Biochemist: The target is a DUF3143 domain-containing protein from Cyanobacteriota, possibly just one domain of it, and the binder is a 94-residue minibinder.

Target sequence: MTLLPTDDTPLYNHPLPEIEQWLTSMGCQQDESELHCWHITKPDWRAEVCLDIEELTVRYHPTNDSASADNVRGSGDRSIFRTFKYSLSRQDIENAVFAGP

Starting design: SNEEEERIFNLKKMVKEMGVELSPEVEKEVEKKAKELEKIYKKLKGKESEDLIKRLESQFEYLLSDYKENKDDETFKKYLEYYVSLLKRAAEKQ

Modelled complex:
């Protein structure tokens, strides 16, 4: 009978089922094998968002748009890794994560 | 000290203190997972178990309150298994 927690409350105050609905509403898809991990694909970047037990982690993979040289080795995994404390508000995490790298 | 039961997440104590009635199937699952948690916490003994325990207690307090109202065995068992799997992963990361 209560309304959903406000976006301004820390993420650890949001029950996990609501966090899962939130990630879905942001366009993420849950990984089939690692259920704590979620994927999102945008035109310019993609990311893996994982709900680890100690913190929320994000790994971004920028697309080739900035790769003018086609050295094409794919070894240039210039992925960007960020972590977020669950004490941050859902609004802050949303703004930081989904704006992209 | 020797308060290992207080220092680990103890789902059975929580169920009892909150007065939540579990179906026989859920009670069986809780017993099984409680044994797994004891093994996991022995590996995690040290650094961040207290902060982790507080967060687990908060999440399960919500789930037990919801279960008391909705009596959804499958949802409770699913999230119990989810958290045990995450804790196993964290213990292996050590």
């Amino acid at each position: 009978m209560t309304l959903l927690p406000t976006d301004d409350t820390p993420l650890y105050n949001h029950p996990l089922p609501e966090i899962e609905q939130w990630l879905t509403s942001m366009g993420c898809q849950q990984d089939e094998s690692e259920l704590h991990c979620w994927h999102i694909t945008k035109p310019d970047w993609r990311a893996e968002v994982c709900l680890d037990i100690e913190e929320l982690t994000v790994r971004y993979h920028p697309t080739n748009d900035s790769a003018s040289a086609d050295n094409v080795r794919g070894s240039g995994d210039r992925s960007i890794f960020r972590t977020f404390k669950y004490s941050l508000s859902r609004q802050d995490i949303e703004n930081a994560v989904f704006a992209g790298p | 000290s020797n308060e290992e039961e207080e220092r680990i997440f103890n789902l059975k104590k929580m169920v009892k203190e909150m007065g939540v009635e579990l179906s026989p199937e859920v009670e069986k699952e809780v017993e099984k997972k409680a044994k797994e948690l004891e093994k996991i916490y022995k590996k995690l003994k040290g650094k961040e178990s207290e902060d982790l325990i507080k967060r687990l207690e908060s999440q399960f307090e919500y789930l037990l309150s919801d279960y008391k109202e909705n009596k959804d065995d499958e949802t409770f068992k699913k999230y119990l298994e989810y958290y045990v799997s995450l804790l196993k992963r964290a213990a292996e990361k050590q």

How does the starting design sit on the target?

Structural biologist: Mainly through its fourth and fifth helices. Binder Tyr79, Tyr82 and Tyr83 gather around target Leu16, while binder Leu52, Tyr83, Leu86 and Leu87 meet Ile53 in a target loop. Binder Arg55 and Gln59 hydrogen-bond to the target's backbone. Binder Arg89 forms a salt bridge with target Glu34, and binder Glu48 lies near target Glu54. All the structures and binding changes here are computed predictions, not measurements.

Biochemist: What does the binder substitution p.Leu86Ile do?

Structural biologist: Predicted binding is weaker. Leu86, on helix 5, rests against target His36 and Ile53. Isoleucine is similarly hydrophobic but branches nearer the backbone, so shape may matter. The variant has no reliable placement on the target, which leaves that a guess.

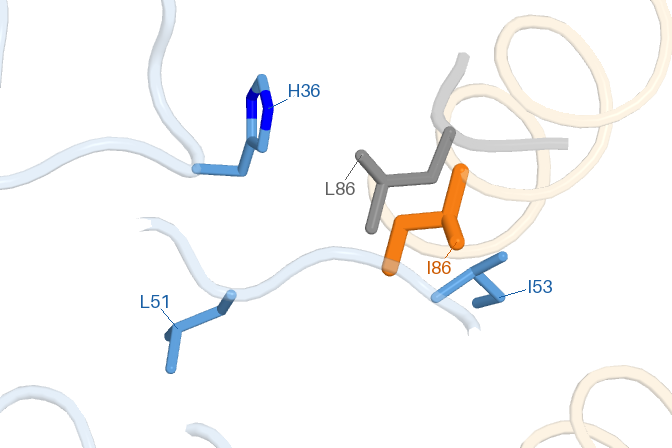
Close-up of p.Leu86Ile overlaid on the baseline pose, with the old side chain gray, the new one orange, and target His36, Leu51 and Ile53 blue. Throughout, dashed lines are the polar contacts of just the one model drawn; the description keeps to bonds found in a majority of the models.

Biochemist: And p.Leu86Met?

Structural biologist: It underperforms in silico too. A longer, more flexible methionine may fit less snugly against target His36 and Ile53, but its pose is too uncertain to interpret. The starting design remains the baseline.

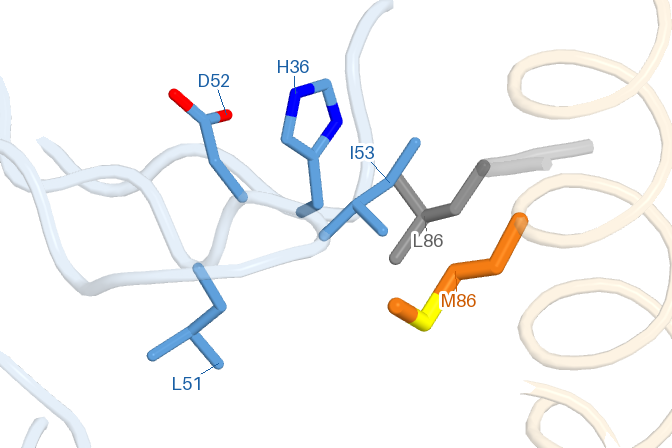
The p.Leu86Met substitution beside target His36, Leu51, Asp52 and Ile53.

Biochemist: What about p.Leu52Met/p.Tyr79Glu?

Structural biologist: Predicted affinity decreases sharply. In the baseline, binder Leu52 touches target Ile53, while binder Tyr79 lies against Leu16, Pro17 and Glu20 of a target helix and hydrogen-bonds to that glutamate. Replacing the ring with an acid could cost packing and repel target Glu20. No trustworthy pose emerges, though, and the effects of the two substitutions can't be separated.

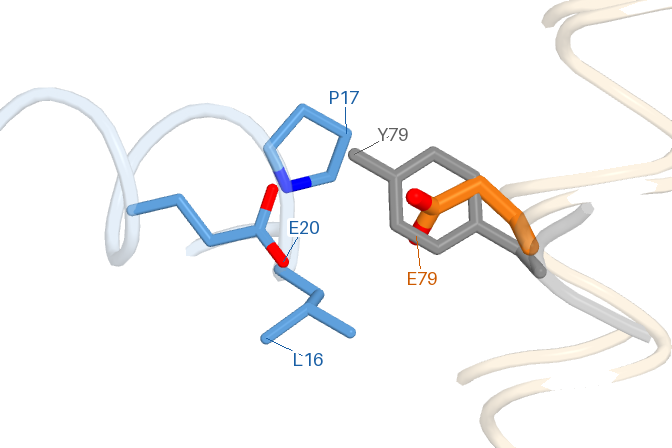
The p.Tyr79Glu substitution overlaid on the baseline pose, with target Leu16, Pro17 and Glu20.

Biochemist: How does p.Tyr82His fare?

Structural biologist: The modelled interaction gets weaker. Binder Tyr82 spans target Leu16 and His36, and a smaller, more polar ring probably covers that patch less well. Where the histidine ends up is uncertain.

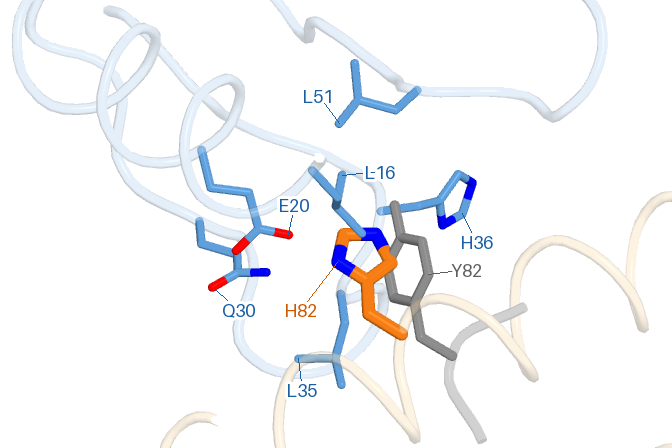
The p.Tyr82His substitution among target residues including Leu16, Leu35 and His36.

Biochemist: What happens with p.Leu52Ala/p.Ser58Asn?

Structural biologist: Predicted binding is much stronger, and this becomes the baseline. Both positions are on helix 4. Ala52 keeps the contact with target Ile53. Where Ser58 only grazes target Tyr12, the longer Asn58 hydrogen-bonds to that residue's backbone and to target Asn13.

Elsewhere, binder Ser49 gains hydrogen bonds to target Glu54, binder Lys54 meets target Tyr12, and the like-charge contact of binder Glu48 disappears, although binder Arg55 loses its bond to the backbone of target Ile53. The asparagine's reach is an appealing explanation, but neither substitution can take the credit alone.

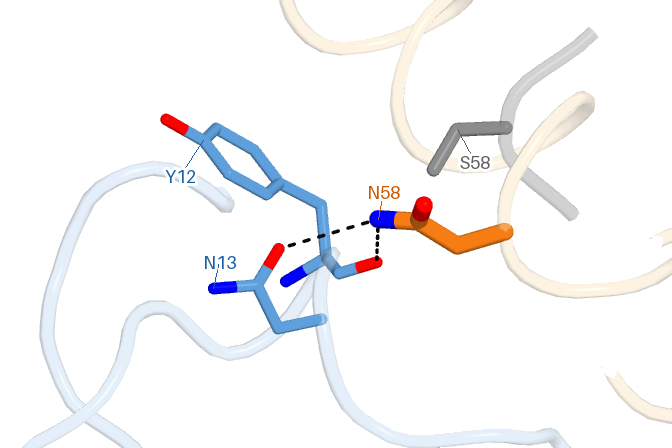
The p.Ser58Asn substitution beside target Tyr12 and Asn13.

Biochemist: On that baseline, what does p.Gln59Asn do?

Structural biologist: Predicted affinity decreases. Binder Gln59 hydrogen-bonds to the backbone of target His14 and Leu16 and nestles against target Pro15 and Leu16. Asparagine keeps only the Pro15 contact and the Leu16 hydrogen bond. It offers the same amide on a chain one carbon shorter, apparently too short to bridge the site.

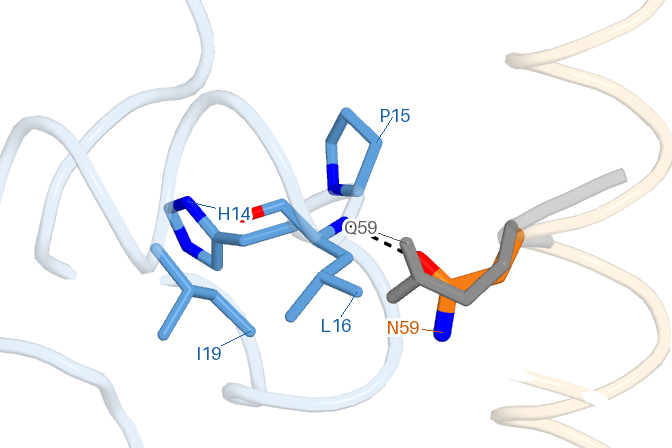
The p.Gln59Asn substitution with target His14, Pro15, Leu16 and Ile19.

Biochemist: And p.Arg55Ile/p.Ser85Ile?

Structural biologist: That variant underperforms badly in silico. Binder Arg55 lies against target Tyr12 and Tyr86 and bonds to the backbone of target Asp52, whereas isoleucine retains only Tyr86. Binder Asn58 also loses its hydrogen bonds to target Tyr12 and Asn13. Binder position 85 stays marginal, near target Leu35.

Some contacts appear, including a bond from binder Tyr82 to the backbone of target Leu35. The losses around target Tyr12 may outweigh them, but either substitution could be responsible.

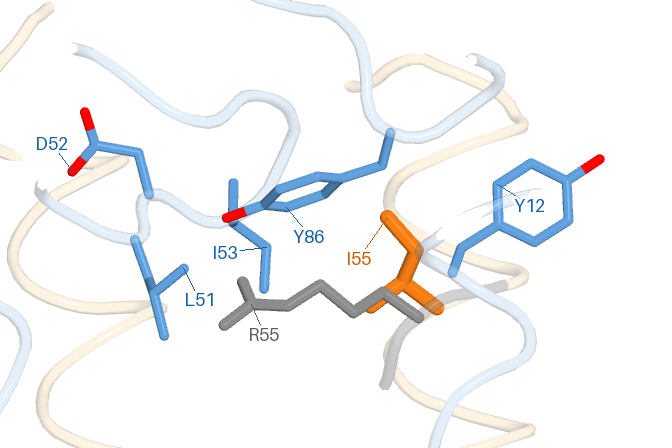
The p.Arg55Ile substitution among target residues including Tyr12, Asp52 and Tyr86.

Biochemist: What comes of p.Arg89Pro?

Structural biologist: Predicted binding is weaker. In this baseline binder Arg89 only skims the target loop from Ser33 to His36, and proline also makes little contact. Binder Ser49 loses its backbone hydrogen bond to target Glu54. Proline lacks the backbone NH that a helix relies on, so it may disturb helix 5.

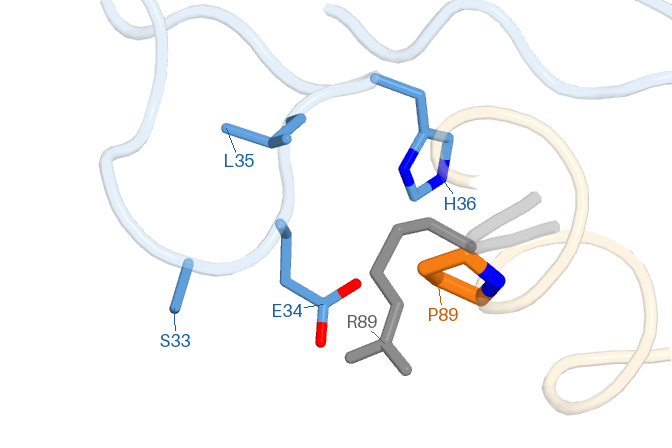
The p.Arg89Pro substitution beside target Ser33, Glu34, Leu35 and His36.

Biochemist: How about p.Glu48Leu?

Structural biologist: Predicted affinity increases greatly, so the substitution is carried forward. Glu48, in a binder loop, makes a backbone hydrogen bond to target Glu54, while leucine only brushes target Ile53 and Glu54. Binder Arg55 regains its bond to the backbone of target Ile53, and binder Gln59 and Ala90 lose some packing. A nonpolar residue plausibly suits a neighboring isoleucine and glutamate better than an acid does, but such light contacts don't explain the size of the gain.

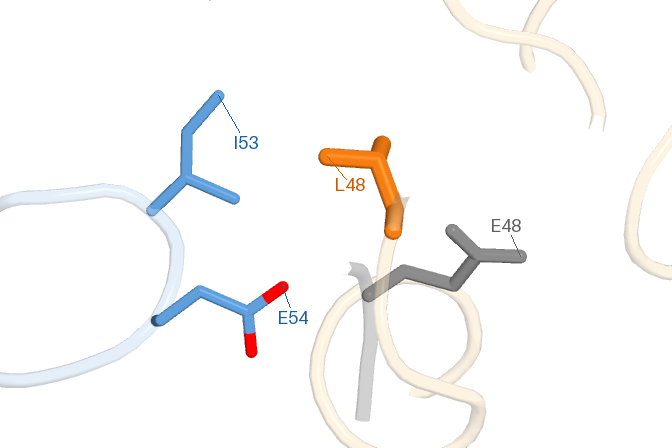
The p.Glu48Leu substitution beside target Ile53 and Glu54.

Biochemist: What does p.Tyr79Phe/p.Leu86Ser do?

Structural biologist: The modelled interaction gets much weaker. Phe79 still covers target Leu16 and Pro17, but it has no hydroxyl to offer target Glu20 and loses that contact. The small, polar Ser86 loses target His36 and hardly reaches Ile53. Binder Tyr82 also parts from target Leu35, and the baseline's salt bridge from binder Arg89 to target Glu34 breaks. Both substitutions remove interactions, so both may contribute.

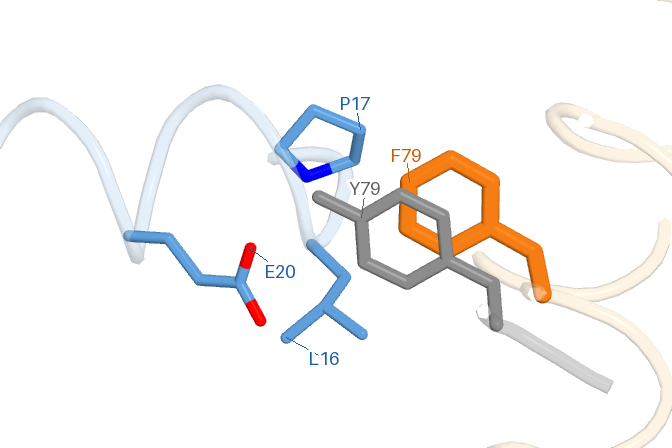
The p.Tyr79Phe substitution with target Leu16, Pro17 and Glu20.

Biochemist: And p.Leu48Ala?

Structural biologist: Predicted binding is far weaker, so Leu48 stays. Either side chain makes only glancing contact with target Ile53 and Glu54. Binder Leu86 loses its packing against target Ile53, while binder Gln59 and Ala90 regain theirs. Alanine is uncharged too, which suggests that removing the acid is not all that leucine contributes. Its bulk may matter, though the contacts don't show how.

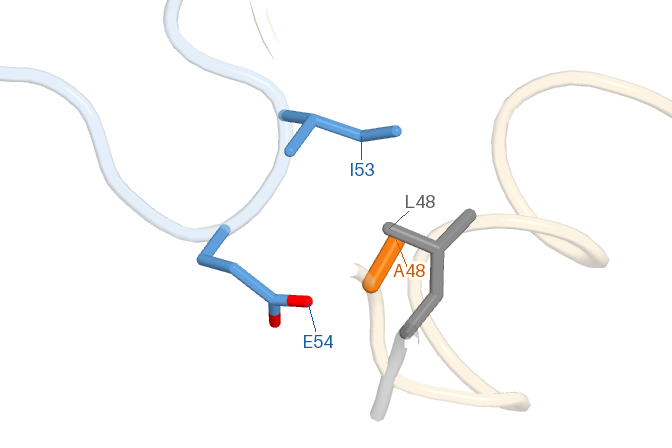
The p.Leu48Ala substitution next to target Ile53 and Glu54.

Biochemist: What happens with p.Tyr82Arg?

Structural biologist: It underperforms the baseline in silico. Binder Tyr82 here contacts target Leu16, Leu35 and His36. Arginine keeps Leu35 and forms a salt bridge with target Glu20, but gives up the others. Binder Leu86 and Ala90 add some packing. As with histidine, I infer that the broad tyrosine ring is hard to replace, even with a new charge pair.

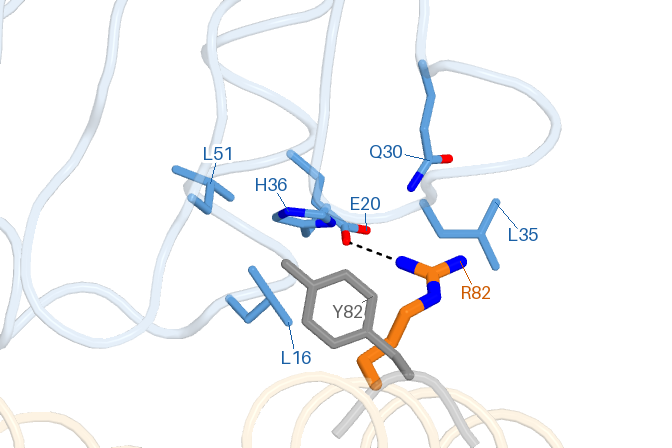
The p.Tyr82Arg substitution among target residues including Leu16, Glu20, Leu35 and His36.

Biochemist: How does p.Ala52Asn fare?

Structural biologist: Predicted affinity decreases. Alanine sits against target Ile53, whereas asparagine turns to target Glu54, hydrogen-bonding to its backbone and side chain. Binder Ser49 loses its own backbone bond to that glutamate. The new bonds may not repay the lost contacts and the cost of taking an amide out of water.

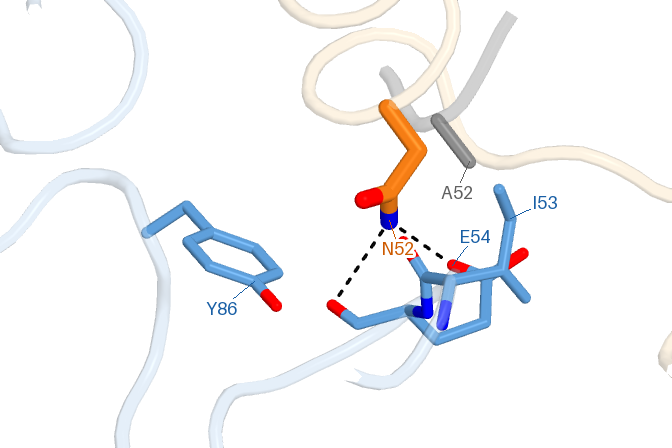
The p.Ala52Asn substitution with target Ile53, Glu54 and Tyr86.

Biochemist: What about p.Arg55His?

Structural biologist: The modelled interaction gets stronger, making this the new baseline. Histidine gives up arginine's bond to the backbone of target Ile53 but stays against both target Tyr12 and Tyr86. Binder Asp51 gains contact with target Lys85, and binder Tyr62 with target Asn13 and His14. A compact, flat ring may suit the two tyrosines, only one of which isoleucine reaches in the earlier variant.

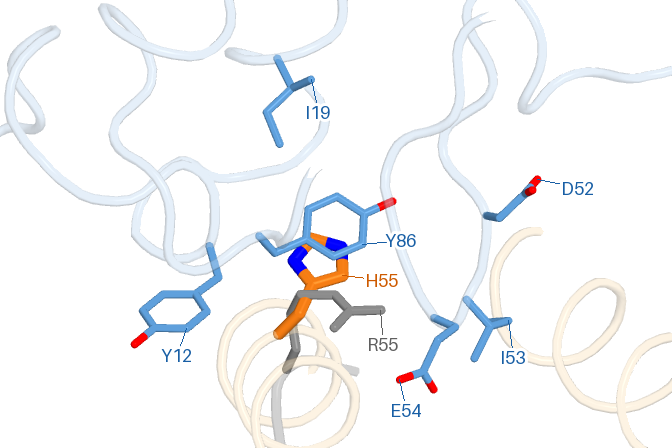
The p.Arg55His substitution among target residues including Tyr12, Ile53 and Tyr86.

Biochemist: And p.Gln59Leu?

Structural biologist: Predicted affinity decreases steeply. Leucine touches target Leu16 but cannot make glutamine's hydrogen bonds to the backbone of target His14 and Leu16. Its neighbors rearrange too: binder His55 loses target Tyr12, and binder Asn58 trades target Asn13 for the His14 backbone. Together with the asparagine variant, this suggests that position 59 needs both polarity and length.

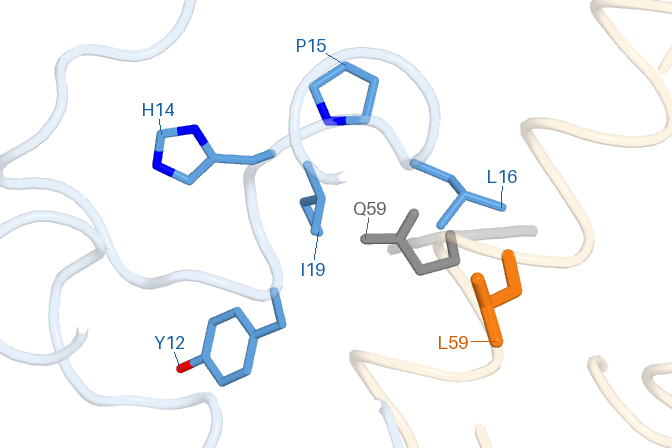
The p.Gln59Leu substitution among target residues including His14, Pro15 and Leu16.

Biochemist: What does p.Asp51Met/p.Leu86Phe do?

Structural biologist: It underperforms in silico by a wide margin. Binder Asp51, on helix 4, touches target Lys85 and hydrogen-bonds to target Ser87. Methionine exchanges those for packing against target Tyr12, Tyr86 and Ser87. Phe86 leaves target His36 and lies against target Leu51, Asp52 and Ile53. The lost hydrogen bond or the larger ring could be at fault, but the pair doesn't reveal which.

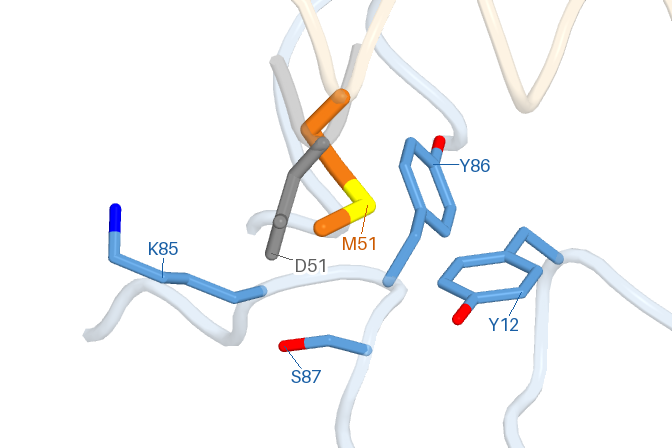
The p.Asp51Met substitution with target Tyr12, Lys85, Tyr86 and Ser87.

Biochemist: Which design ranks best overall?

Structural biologist: The one carrying p.Glu48Leu/p.Leu52Ala/p.Arg55His/p.Ser58Asn. Its predicted binding is much stronger than the starting design's, and its interface is modelled with confidence.

Its sequence: SNEEEERIFNLKKMVKEMGVELSPEVEKEVEKKAKELEKIYKKLKGKLSEDAIKHLENQFEYLLSDYKENKDDETFKKYLEYYVSLLKRAAEKQ

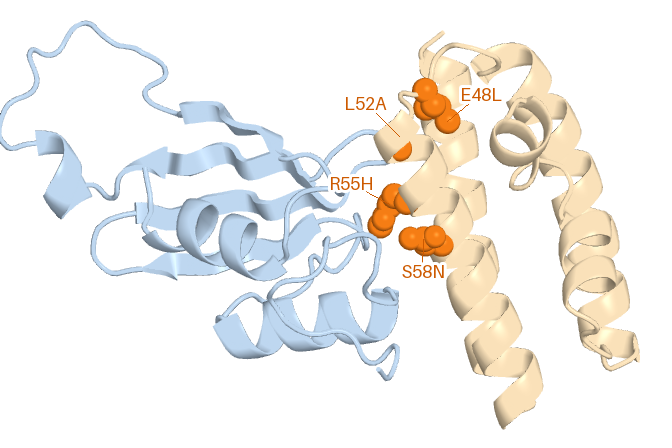
The whole final complex, with the target pale blue, the binder pale orange, and side chains that differ from the start as orange spheres.

Biochemist: So what does this target want from a binder?

Structural biologist: The predictions favor nonpolar cover for target Ile53 and Leu16. Binder Leu48, Leu56, Leu86 and Leu87 surround the isoleucine, with leucine preferred over glutamate or alanine at 48 and over isoleucine or methionine at 86. Binder Tyr79, Tyr82 and Tyr83 cover target Leu16, and Tyr79 also bonds to target Glu20.

Along the target stretch from Tyr12 to Leu16, they favor amides that reach the backbone: glutamine at binder 59 and probably asparagine at 58, whose benefit is seen only together with alanine at 52. Binder Tyr62 lies alongside, and histidine at 55 suits target Tyr12 and Tyr86. Binder Ser49, Asp51 and Arg89 add polar links to target Glu54, Ser87 and Glu34, respectively.

On the binder, the predictions argue against an acid at 48, a shorter or nonpolar side chain at 59, and proline at 89. They also disfavor giving up existing packing for a new hydrogen bond or salt bridge, as with asparagine at 52 or arginine at 82.